The target was a CBS domain-containing protein from Bacillota, and the sequence used may represent a single domain of it. The site considered here consisted of helical surfaces and adjoining loops, mostly in the C-terminal half of the chain.

Target sequence: MKTVSEIMTKKIRICSPHDSLTTAAQIMRDINCGSVPVCEGNKVVGMITDRDIVINCVAEGKDSNKVHCHDCMTTDVVTCSPDTDIHECAQMMAKHQIRRIPVVQNGDIVGIIAIGDLAKENIFVNEAGEALSEISEQDHYNH

Starting sequence of the 69-residue minibinder: VSLDERILELYLSDPGPDDAEVERVAANVGRAPEAHRRRLAAFLQERLPRVRDPRIRRNWRRIIRALLQ

This is the structural model for those sequences.
């Protein structure tokens, strides 16, 4: 069993609730991602996404230098623990349709795991049993 | 749809990985058992026509090629 802590990124890029959307967008550009954790100290208080910026700033004709992360961020943040199994983490990403999950331990952000980390970890090789099971499903072979 | 199919589709979706990351993943999926590779390839091939961005389509084709080798 491989855990999130074994593959997560520990040097994370974050923004504060008071950072501008321009700052958040620059982080997204710099690390080629669509989301950034919003943190007060070490505590995750939200996630800001490129969609949030488009819908809540650009589409409304606002100046992204004057709009702050806390104005547009999602506060119901999906998180996982360092001990989370990587297959469970993959299920969370698929279920919530998200590419990045903050890793939280004792209320503090300790890392971030991205879908690219899972894709590079031989996860597809380890699913051989599932693939064989799907081939043998009765609904497709009865008759 | 299997977990692997959902994850691979999400990974390859816009904005998608860069060229170096695509090549690393291609090597990884190419090591999967043949039955699994064929299933993943069929899944991606079925969905490829919905992908409009040329860069994203190129990434999809690269992964499909690795799966079918």
């Amino acid at each position: 069993m491989k855990t999130v802590s074994e593959i997560m990124t520990k040097k994370i890029r974050i923004c504060s609730p008071h950072d501008s959307l321009t700052t958040a967008a620059q982080i997204m550009r710099d690390i080629n991602c669509g989301s950034v954790p919003v943190c007060e100290g070490n505590k995750v208080v939200g996630m800001i996404t490129d969609r949030d910026i488009v819908i809540n700033c650009v589409a409304e004709g606002k100046d992204s230098n004057k709009v702050h992360c806390h104005d547009c961020m999602t506060t119901d943040v999906v998180t996982c623990s360092p001990d989370t199994d990587i297959h469970e983490c993959a299920q969370m990403m698929a279920k919530h349709q998200i590419r990045r999950i903050p890793v939280v331990q004792n209320g503090d952000i300790v890392g971030i795991i991205a879908i690219g980390d899972l894709a590079k970890e031989n996860i597809f090789v380890n699913e051989a049993g599932e693939a064989l099971s799907e081939i043998s499903e009765q609904d497709h072979y009865n008759h | 749809v299997s977990l692997d199919e959902r994850i691979l589709e999400l990974y390859l979706s816009d904005p998608g990985p860069d060229d170096a990351e695509v090549e690393r993943v291609a090597a990884n999926v190419g090591r999967a058992p043949e039955a699994h590779r064929r299933r993943l390839a069929a899944f991606l091939q079925e969905r490829l026509p919905r992908v409009r961005d040329p860069r994203i389509r190129r990434n999809w084709r690269r992964i499909i090629r690795a799966l079918l080798q």

All structures and outcomes below were computed, so the rankings reflect predictions about the interface and no measured affinity. Each candidate was made by mutating the best binder so far, called the reference, and was compared with it. The first reference was the starting design, which could not be placed reliably on the target.

## Candidate 1: Ile7Ser

Ile7, in the binder's first helix, was changed to serine. Its contacts were unknown because the reference had no settled position. The candidate was predicted to bind more weakly and was dropped. It also lacked a reliable placement, so contacts could not explain the result, although serine offers less nonpolar surface than isoleucine.

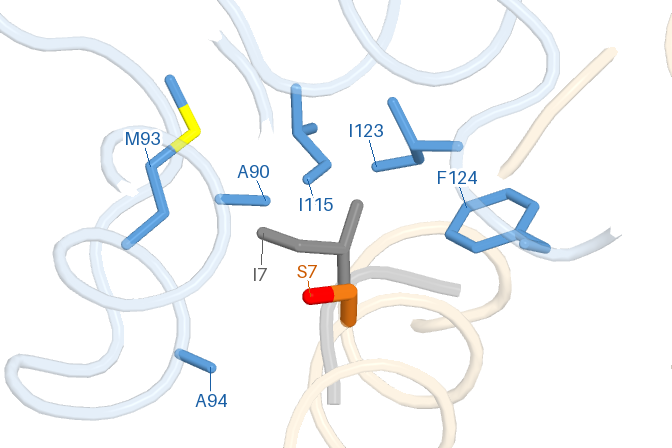
Ile7Ser is shown with target Ala90, Ile115 and Phe124, with the old side chain gray, the new one orange and target residues blue. The close-ups each come from a single predicted structure, whose polar contacts are dashed; the description keeps to bonds found in a majority of the models.

## Candidate 2: Ser2Tyr and Ala32Ser

Two binder loop residues without assignable partners were mutated, Ser2 to tyrosine and Ala32 to serine. Predicted binding was essentially unchanged, and the reference was kept. With the added ring and hydroxyl, the binder's position remained uncertain.

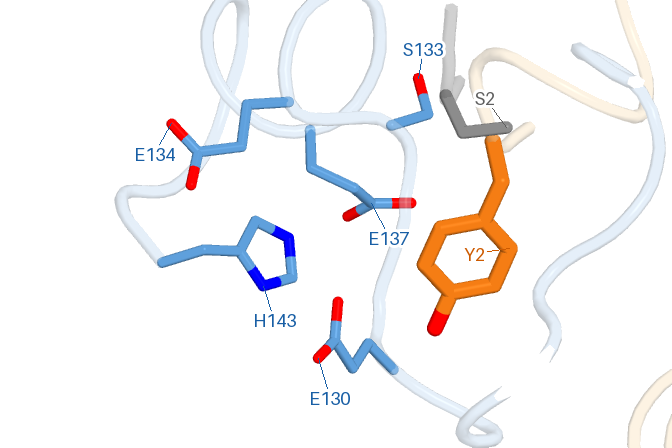
Ser2Tyr is shown with target Glu130, Ser133 and Glu134.

## Candidate 3: Tyr11Val and Ser13Trp

In binder helix 1, where contacts were still undefined, Tyr11 became valine and Ser13 became tryptophan. This candidate was predicted to bind more weakly and was set aside. No dependable complex emerged to show whether losing one aromatic side chain or adding the other was responsible.

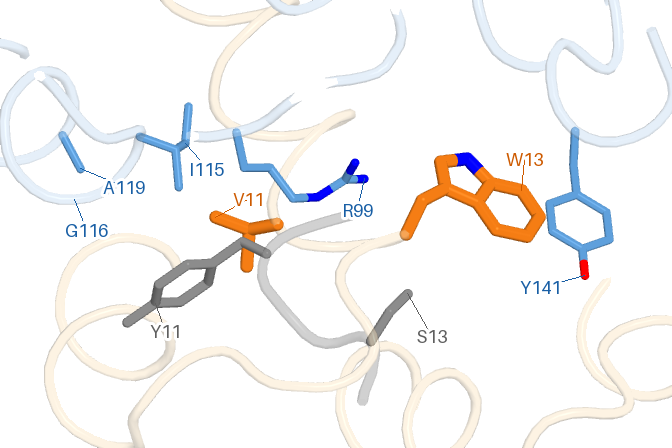
Tyr11Val and Ser13Trp are shown with target Arg99, Ile115, Gly116 and Ala119.

## Candidate 4: Leu8Ser

Serine replaced Leu8, another residue of binder helix 1 with no established partner. The binder was predicted to bind more weakly, so leucine stayed. Placement was again unresolved, but serine is less hydrophobic and less favorable in a helix, and either property may have mattered.

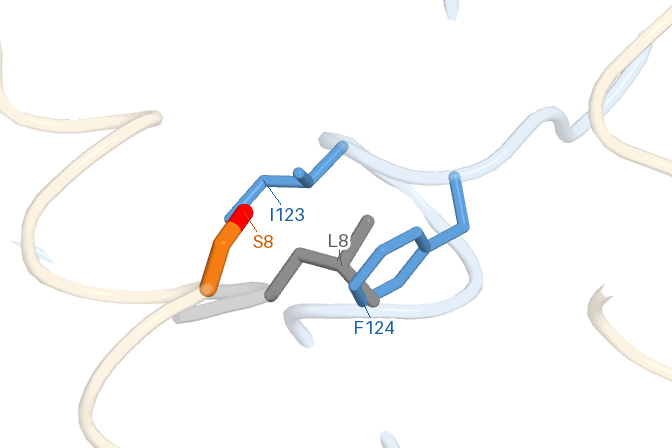
Leu8Ser is shown with target Ile123 and Phe124.

## Candidate 5: Arg24Glu

Glutamate replaced Arg24 in binder helix 2, reversing the charge of a residue whose contacts were likewise unknown. The candidate was predicted to bind far more tightly and became the reference. The binder now adopted a well-defined position, with Glu24 resting against target Lys120. An arginine there would probably have repelled the lysine, whereas glutamate complemented its positive charge.

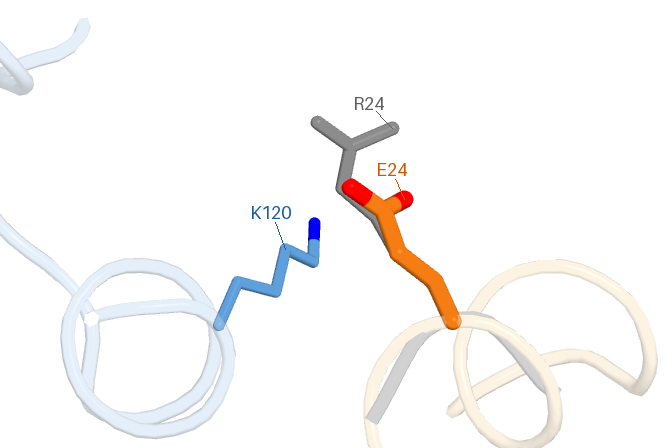
Arg24Glu is shown with target Lys120, with the old binder superimposed on the new pose.

## Candidate 6: Leu10Tyr

Leu10 of binder helix 1 was mutated to tyrosine. The leucine had nestled among target Met93, Gln97, Arg99 and Ile115, with a backbone hydrogen bond to Arg99. Predicted to bind far more weakly, the candidate was discarded. It could no longer be positioned reliably, which suggested that a space suited to leucine could not accept a longer, rigid ring with a polar tip.

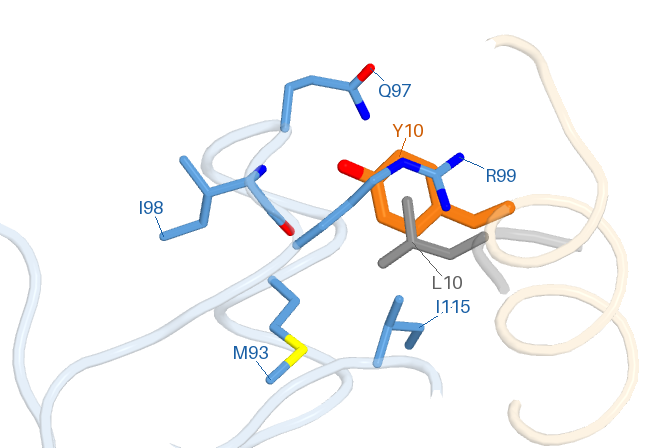
Leu10Tyr is shown with target Met93, Gln97, Arg99 and Ile115.

## Candidate 7: Ser13Tyr and Glu21Trp

Binder Ser13 in helix 1 became tyrosine, and Glu21 in helix 2 became tryptophan. The serine had hydrogen-bonded to target Arg99, while the glutamate had lain against target Lys120 and formed a salt bridge with it. The double mutant was predicted to bind far more weakly and was not retained. Its binding geometry was uncertain. Loss of the charge pair was a plausible cause, although this comparison could not separate the mutations.

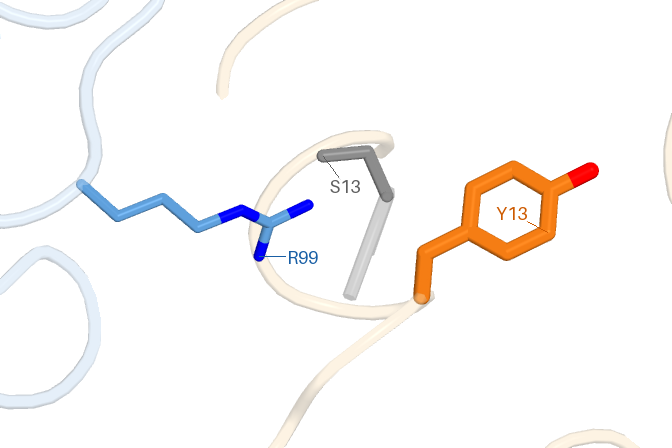
Ser13Tyr is shown with target Arg99.

## Candidate 8: Leu3Ala and Asn28His

Leu3 in binder helix 1 was shortened to alanine, and Asn28 in helix 2 was changed to histidine. The leucine had touched target Ala90 and Gln91. The asparagine had contacted target Lys120 and hydrogen-bonded to the backbone of the flanking Ala119 and Glu121. The resulting binder was predicted to bind far more weakly, leaving the reference in place. No clear interface remained. Alanine may have given up useful packing, histidine may have fitted the backbone groups poorly, or both.

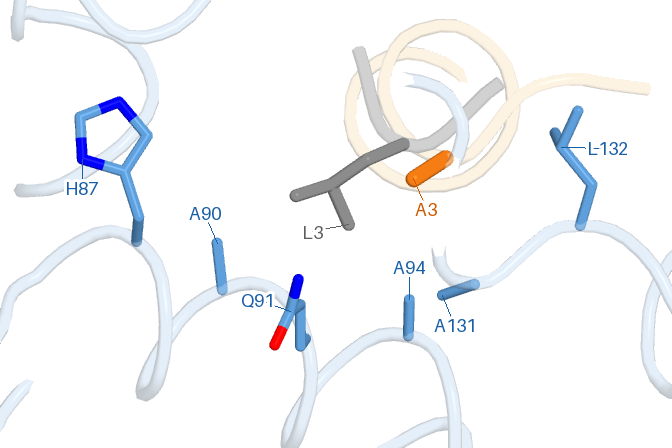
Leu3Ala is shown with target Ala90, Gln91 and Ala94, with the variant overlaid on the reference pose.

## Candidate 9: Val25Met and Ala32Val

Methionine replaced Val25 in binder helix 2, and valine replaced Ala32 in the following loop. The original residues had, respectively, rested on target Ala119 and grazed target Val125. This candidate was predicted to bind far more weakly and was rejected.

Binder Met25 reached target Ala119 and Ile123, and binder Val32 met target Ile123 and Phe124. However, the binder shifted: its Ser13 and Asp14 lost their contacts with target Arg99, and its Asn28 no longer packed against target Lys120. The added bulk seemed to gain local contacts at the expense of the wider fit.

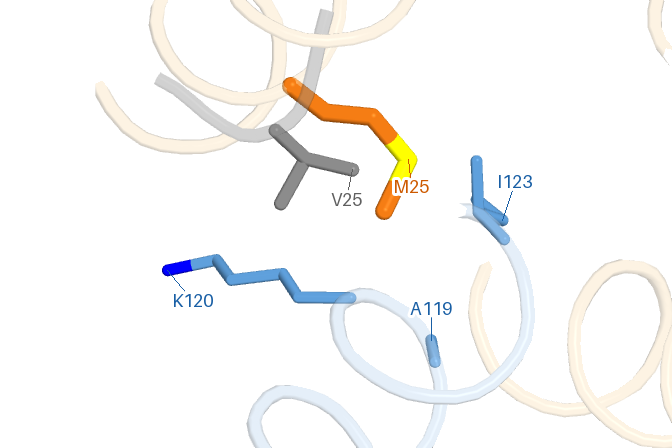
Val25Met is shown with target Ala119, Lys120 and Ile123.

## Candidate 10: Ser13Tyr

Tyrosine was introduced alone at binder Ser13, the hydrogen-bond partner of target Arg99. The candidate was predicted to bind about as tightly as the reference, which was kept. The tyrosine only brushed the arginine, so the serine's hydrogen bond appeared dispensable. By inference, the large loss in candidate 7 arose from Glu21Trp, alone or in combination.

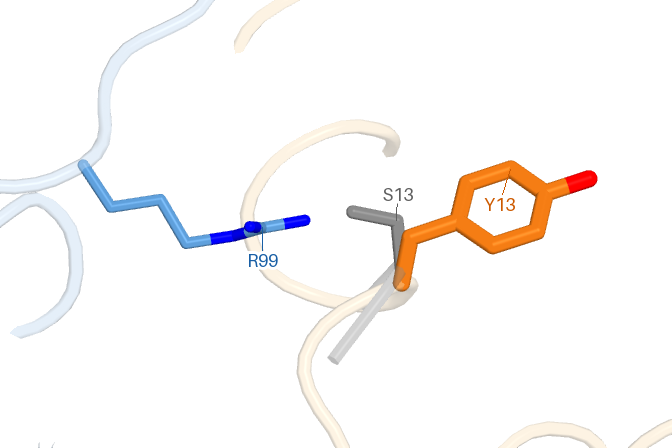
Ser13Tyr is shown with target Arg99, with the old binder superimposed on the new pose.

## Candidate 11: Asn28Thr and Arg50Asp

Binder Asn28 became threonine, and Arg50 in helix 3 became aspartate. The asparagine had bonded to the target backbone on either side of Lys120, whereas the arginine had no persistent partner on the target. With both mutations the binder was predicted to bind far more weakly, and neither was kept. Its placement became unreliable, as in candidate 8. Short, branched threonine probably could not reproduce the amide's hydrogen bonds, though an effect of the charge reversal was not excluded.

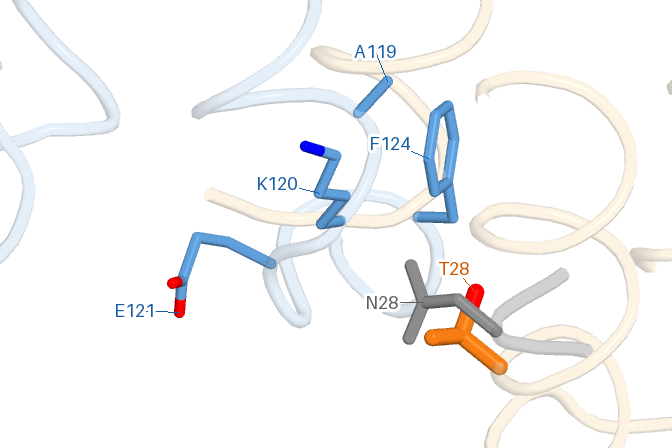
Asn28Thr is shown with target Ala119, Lys120 and Glu121, with the variant overlaid on the reference pose.

## Candidate 12: Arg6Tyr

Arg6 in binder helix 1 was mutated to tyrosine. It had leaned on target Ala94 and formed a salt bridge with target Asp139. The mutant was predicted to bind far more weakly and was dropped. It had no settled position, possibly because a broad, stiff ring did not fit where a flexible chain had passed the target helix.

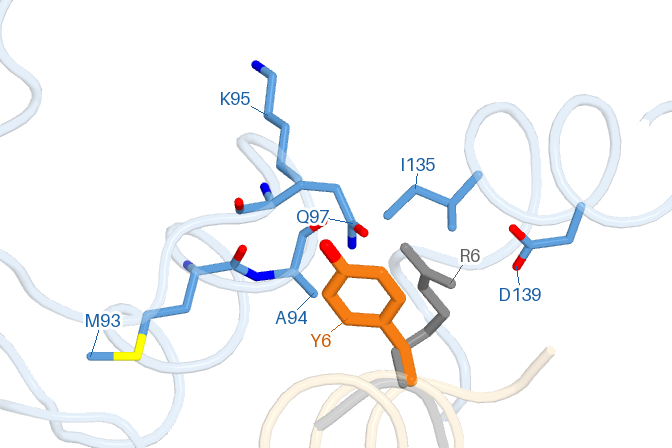
Arg6Tyr is shown with target Ala94 and Asp139, with the variant overlaid on the reference pose.

## Candidate 13: Arg6Gln

The same binder arginine, which contacted target Ala94 and Asp139, was changed to glutamine. Predicted binding stayed about level, and the reference stood. Glutamine preserved the packing against target Ala94 without the salt bridge, while binder Asp14 lost contact with target Arg99. Side-chain shape therefore seemed to matter more than charge at position 6.

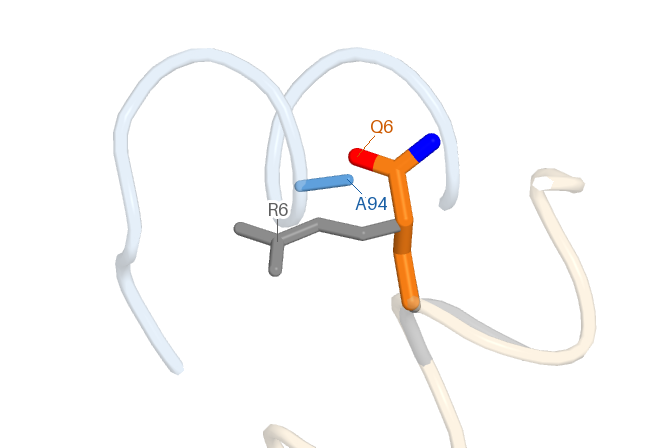
Arg6Gln is shown with target Ala94, with the old binder superimposed on the new pose.

## Candidate 14: Asp4Ser

Serine replaced Asp4 of binder helix 1, which had lain against target Phe124. The candidate was predicted to bind more tightly and was adopted as the reference. Serine maintained that contact, although binder Asp14 no longer touched target Arg99. The contacts did not account for the gain, but a neutral side chain may have been easier to accommodate beside the aromatic ring and near acidic target Glu127.

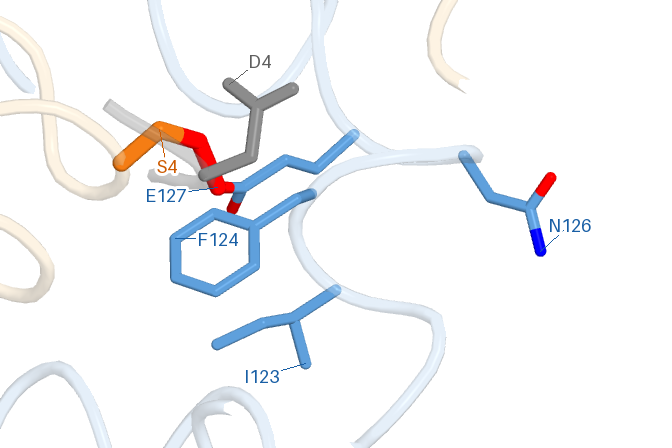
Asp4Ser is shown with target Ile123, Phe124 and Glu127.

## Candidate 15: Val1Pro and Arg39Leu

The binder's N-terminal Val1 became proline, and Arg39 in helix 3 became leucine. The valine had only skimmed target Ile135, and the arginine had made no lasting target contact. This binder was predicted to bind more tightly, and both mutations entered the reference.

Neither new residue engaged the target steadily. Instead the binder shifted, bringing its Asp14 back against target Arg99 and its His36 onto target Phe124. The benefit was probably indirect and could not be assigned to either mutation.

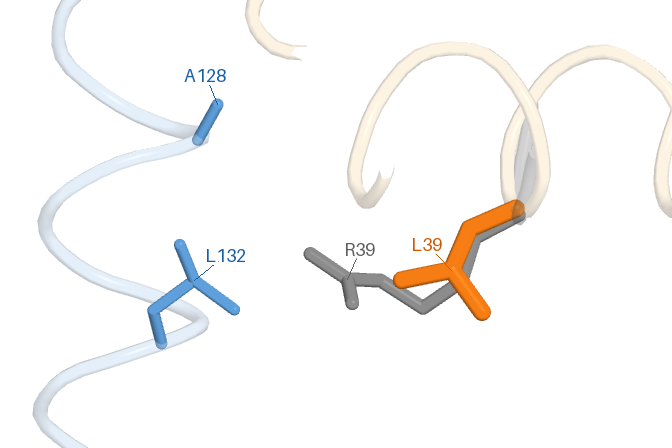
Arg39Leu is shown with target Ala128 and Leu132.

## Candidate 16: Val25Glu and His36Tyr

Binder Val25, which sat against target Ala119, was changed to glutamate, and His36 in binder helix 3 was changed to tyrosine. The histidine had contacted target Phe124, Glu127 and Ala128 and hydrogen-bonded to the Phe124 backbone. The candidate was predicted to bind far more weakly and was discarded. No trustworthy placement remained. Burying a charge against alanine, losing the histidine's hydrogen-bond geometry, or both could have been responsible.

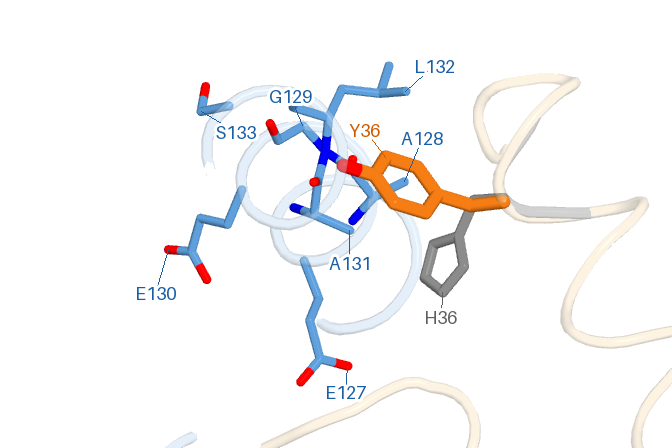
His36Tyr is shown with target Glu127, Ala128 and Leu132, with the variant overlaid on the reference pose.

## Candidate 17: Ser13Asn

Asparagine replaced binder Ser13, which in this reference made only glancing contact with target Arg99. There was no appreciable change in predicted binding, and serine was retained. Binder Asn13 formed a backbone hydrogen bond to the arginine, but, as with tyrosine, the identity of the side chain appeared to matter little.

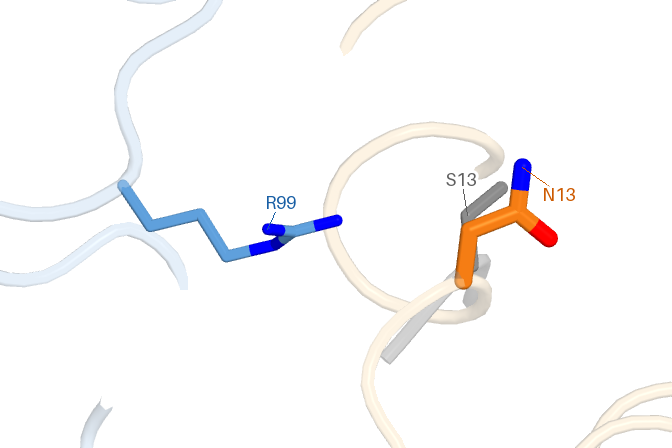
Ser13Asn is shown with target Arg99.

## Overall ranking and interface preferences

Candidate 15 ranked highest. It carried Val1Pro, Asp4Ser, Arg24Glu and Arg39Leu, had a confidently modelled interface and was predicted to bind far more tightly than the starting design.

Final sequence: PSLSERILELYLSDPGPDDAEVEEVAANVGRAPEAHRRLLAAFLQERLPRVRDPRIRRNWRRIIRALLQ

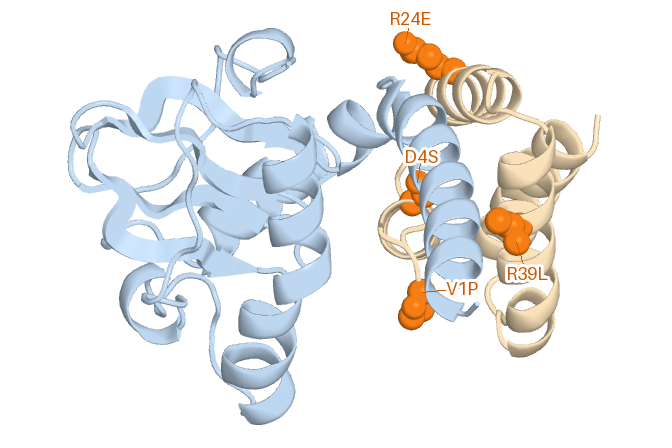
The final complex is shown with the target pale blue, the binder pale orange and the side chains that differ from the start as orange spheres.

Along binder helix 1, the predictions favored a hydrophobic face. Leu3 met target Ala90 and Gln91, Ile7 and Leu10 shared target Ile115, Leu8 lay against target Phe124, and Tyr11 covered target Ile115, Gly116 and Ala119. Small, neutral serine was preferred to aspartate at binder position 4, where it hydrogen-bonded to target Glu127 in the final complex. Position 6 accepted a flexible arginine or glutamine, and position 13 tolerated both single substitutions.

On binder helix 2, the predictions favored glutamates at positions 21 and 24 beside target Lys120, with the clearest evidence at 24. They also favored compact Val25 against target Ala119, and binder Asn28 and His36 (in helix 3) as hydrogen-bond partners for the target backbone, although these three were mutated only in double mutants. Binder Val29 added packing against target Phe124, as did binder Pro33 against target Val125 and Ala128.

The binder changes that the predictions disfavored were serine at 7 or 8, tyrosine at 6 or 10, arginine at 24 and, less certainly, larger or charged residues at 25. Overall, they favored a snug nonpolar face, acidic partners for target Lys120 and intact hydrogen bonds to the target backbone over added bulk.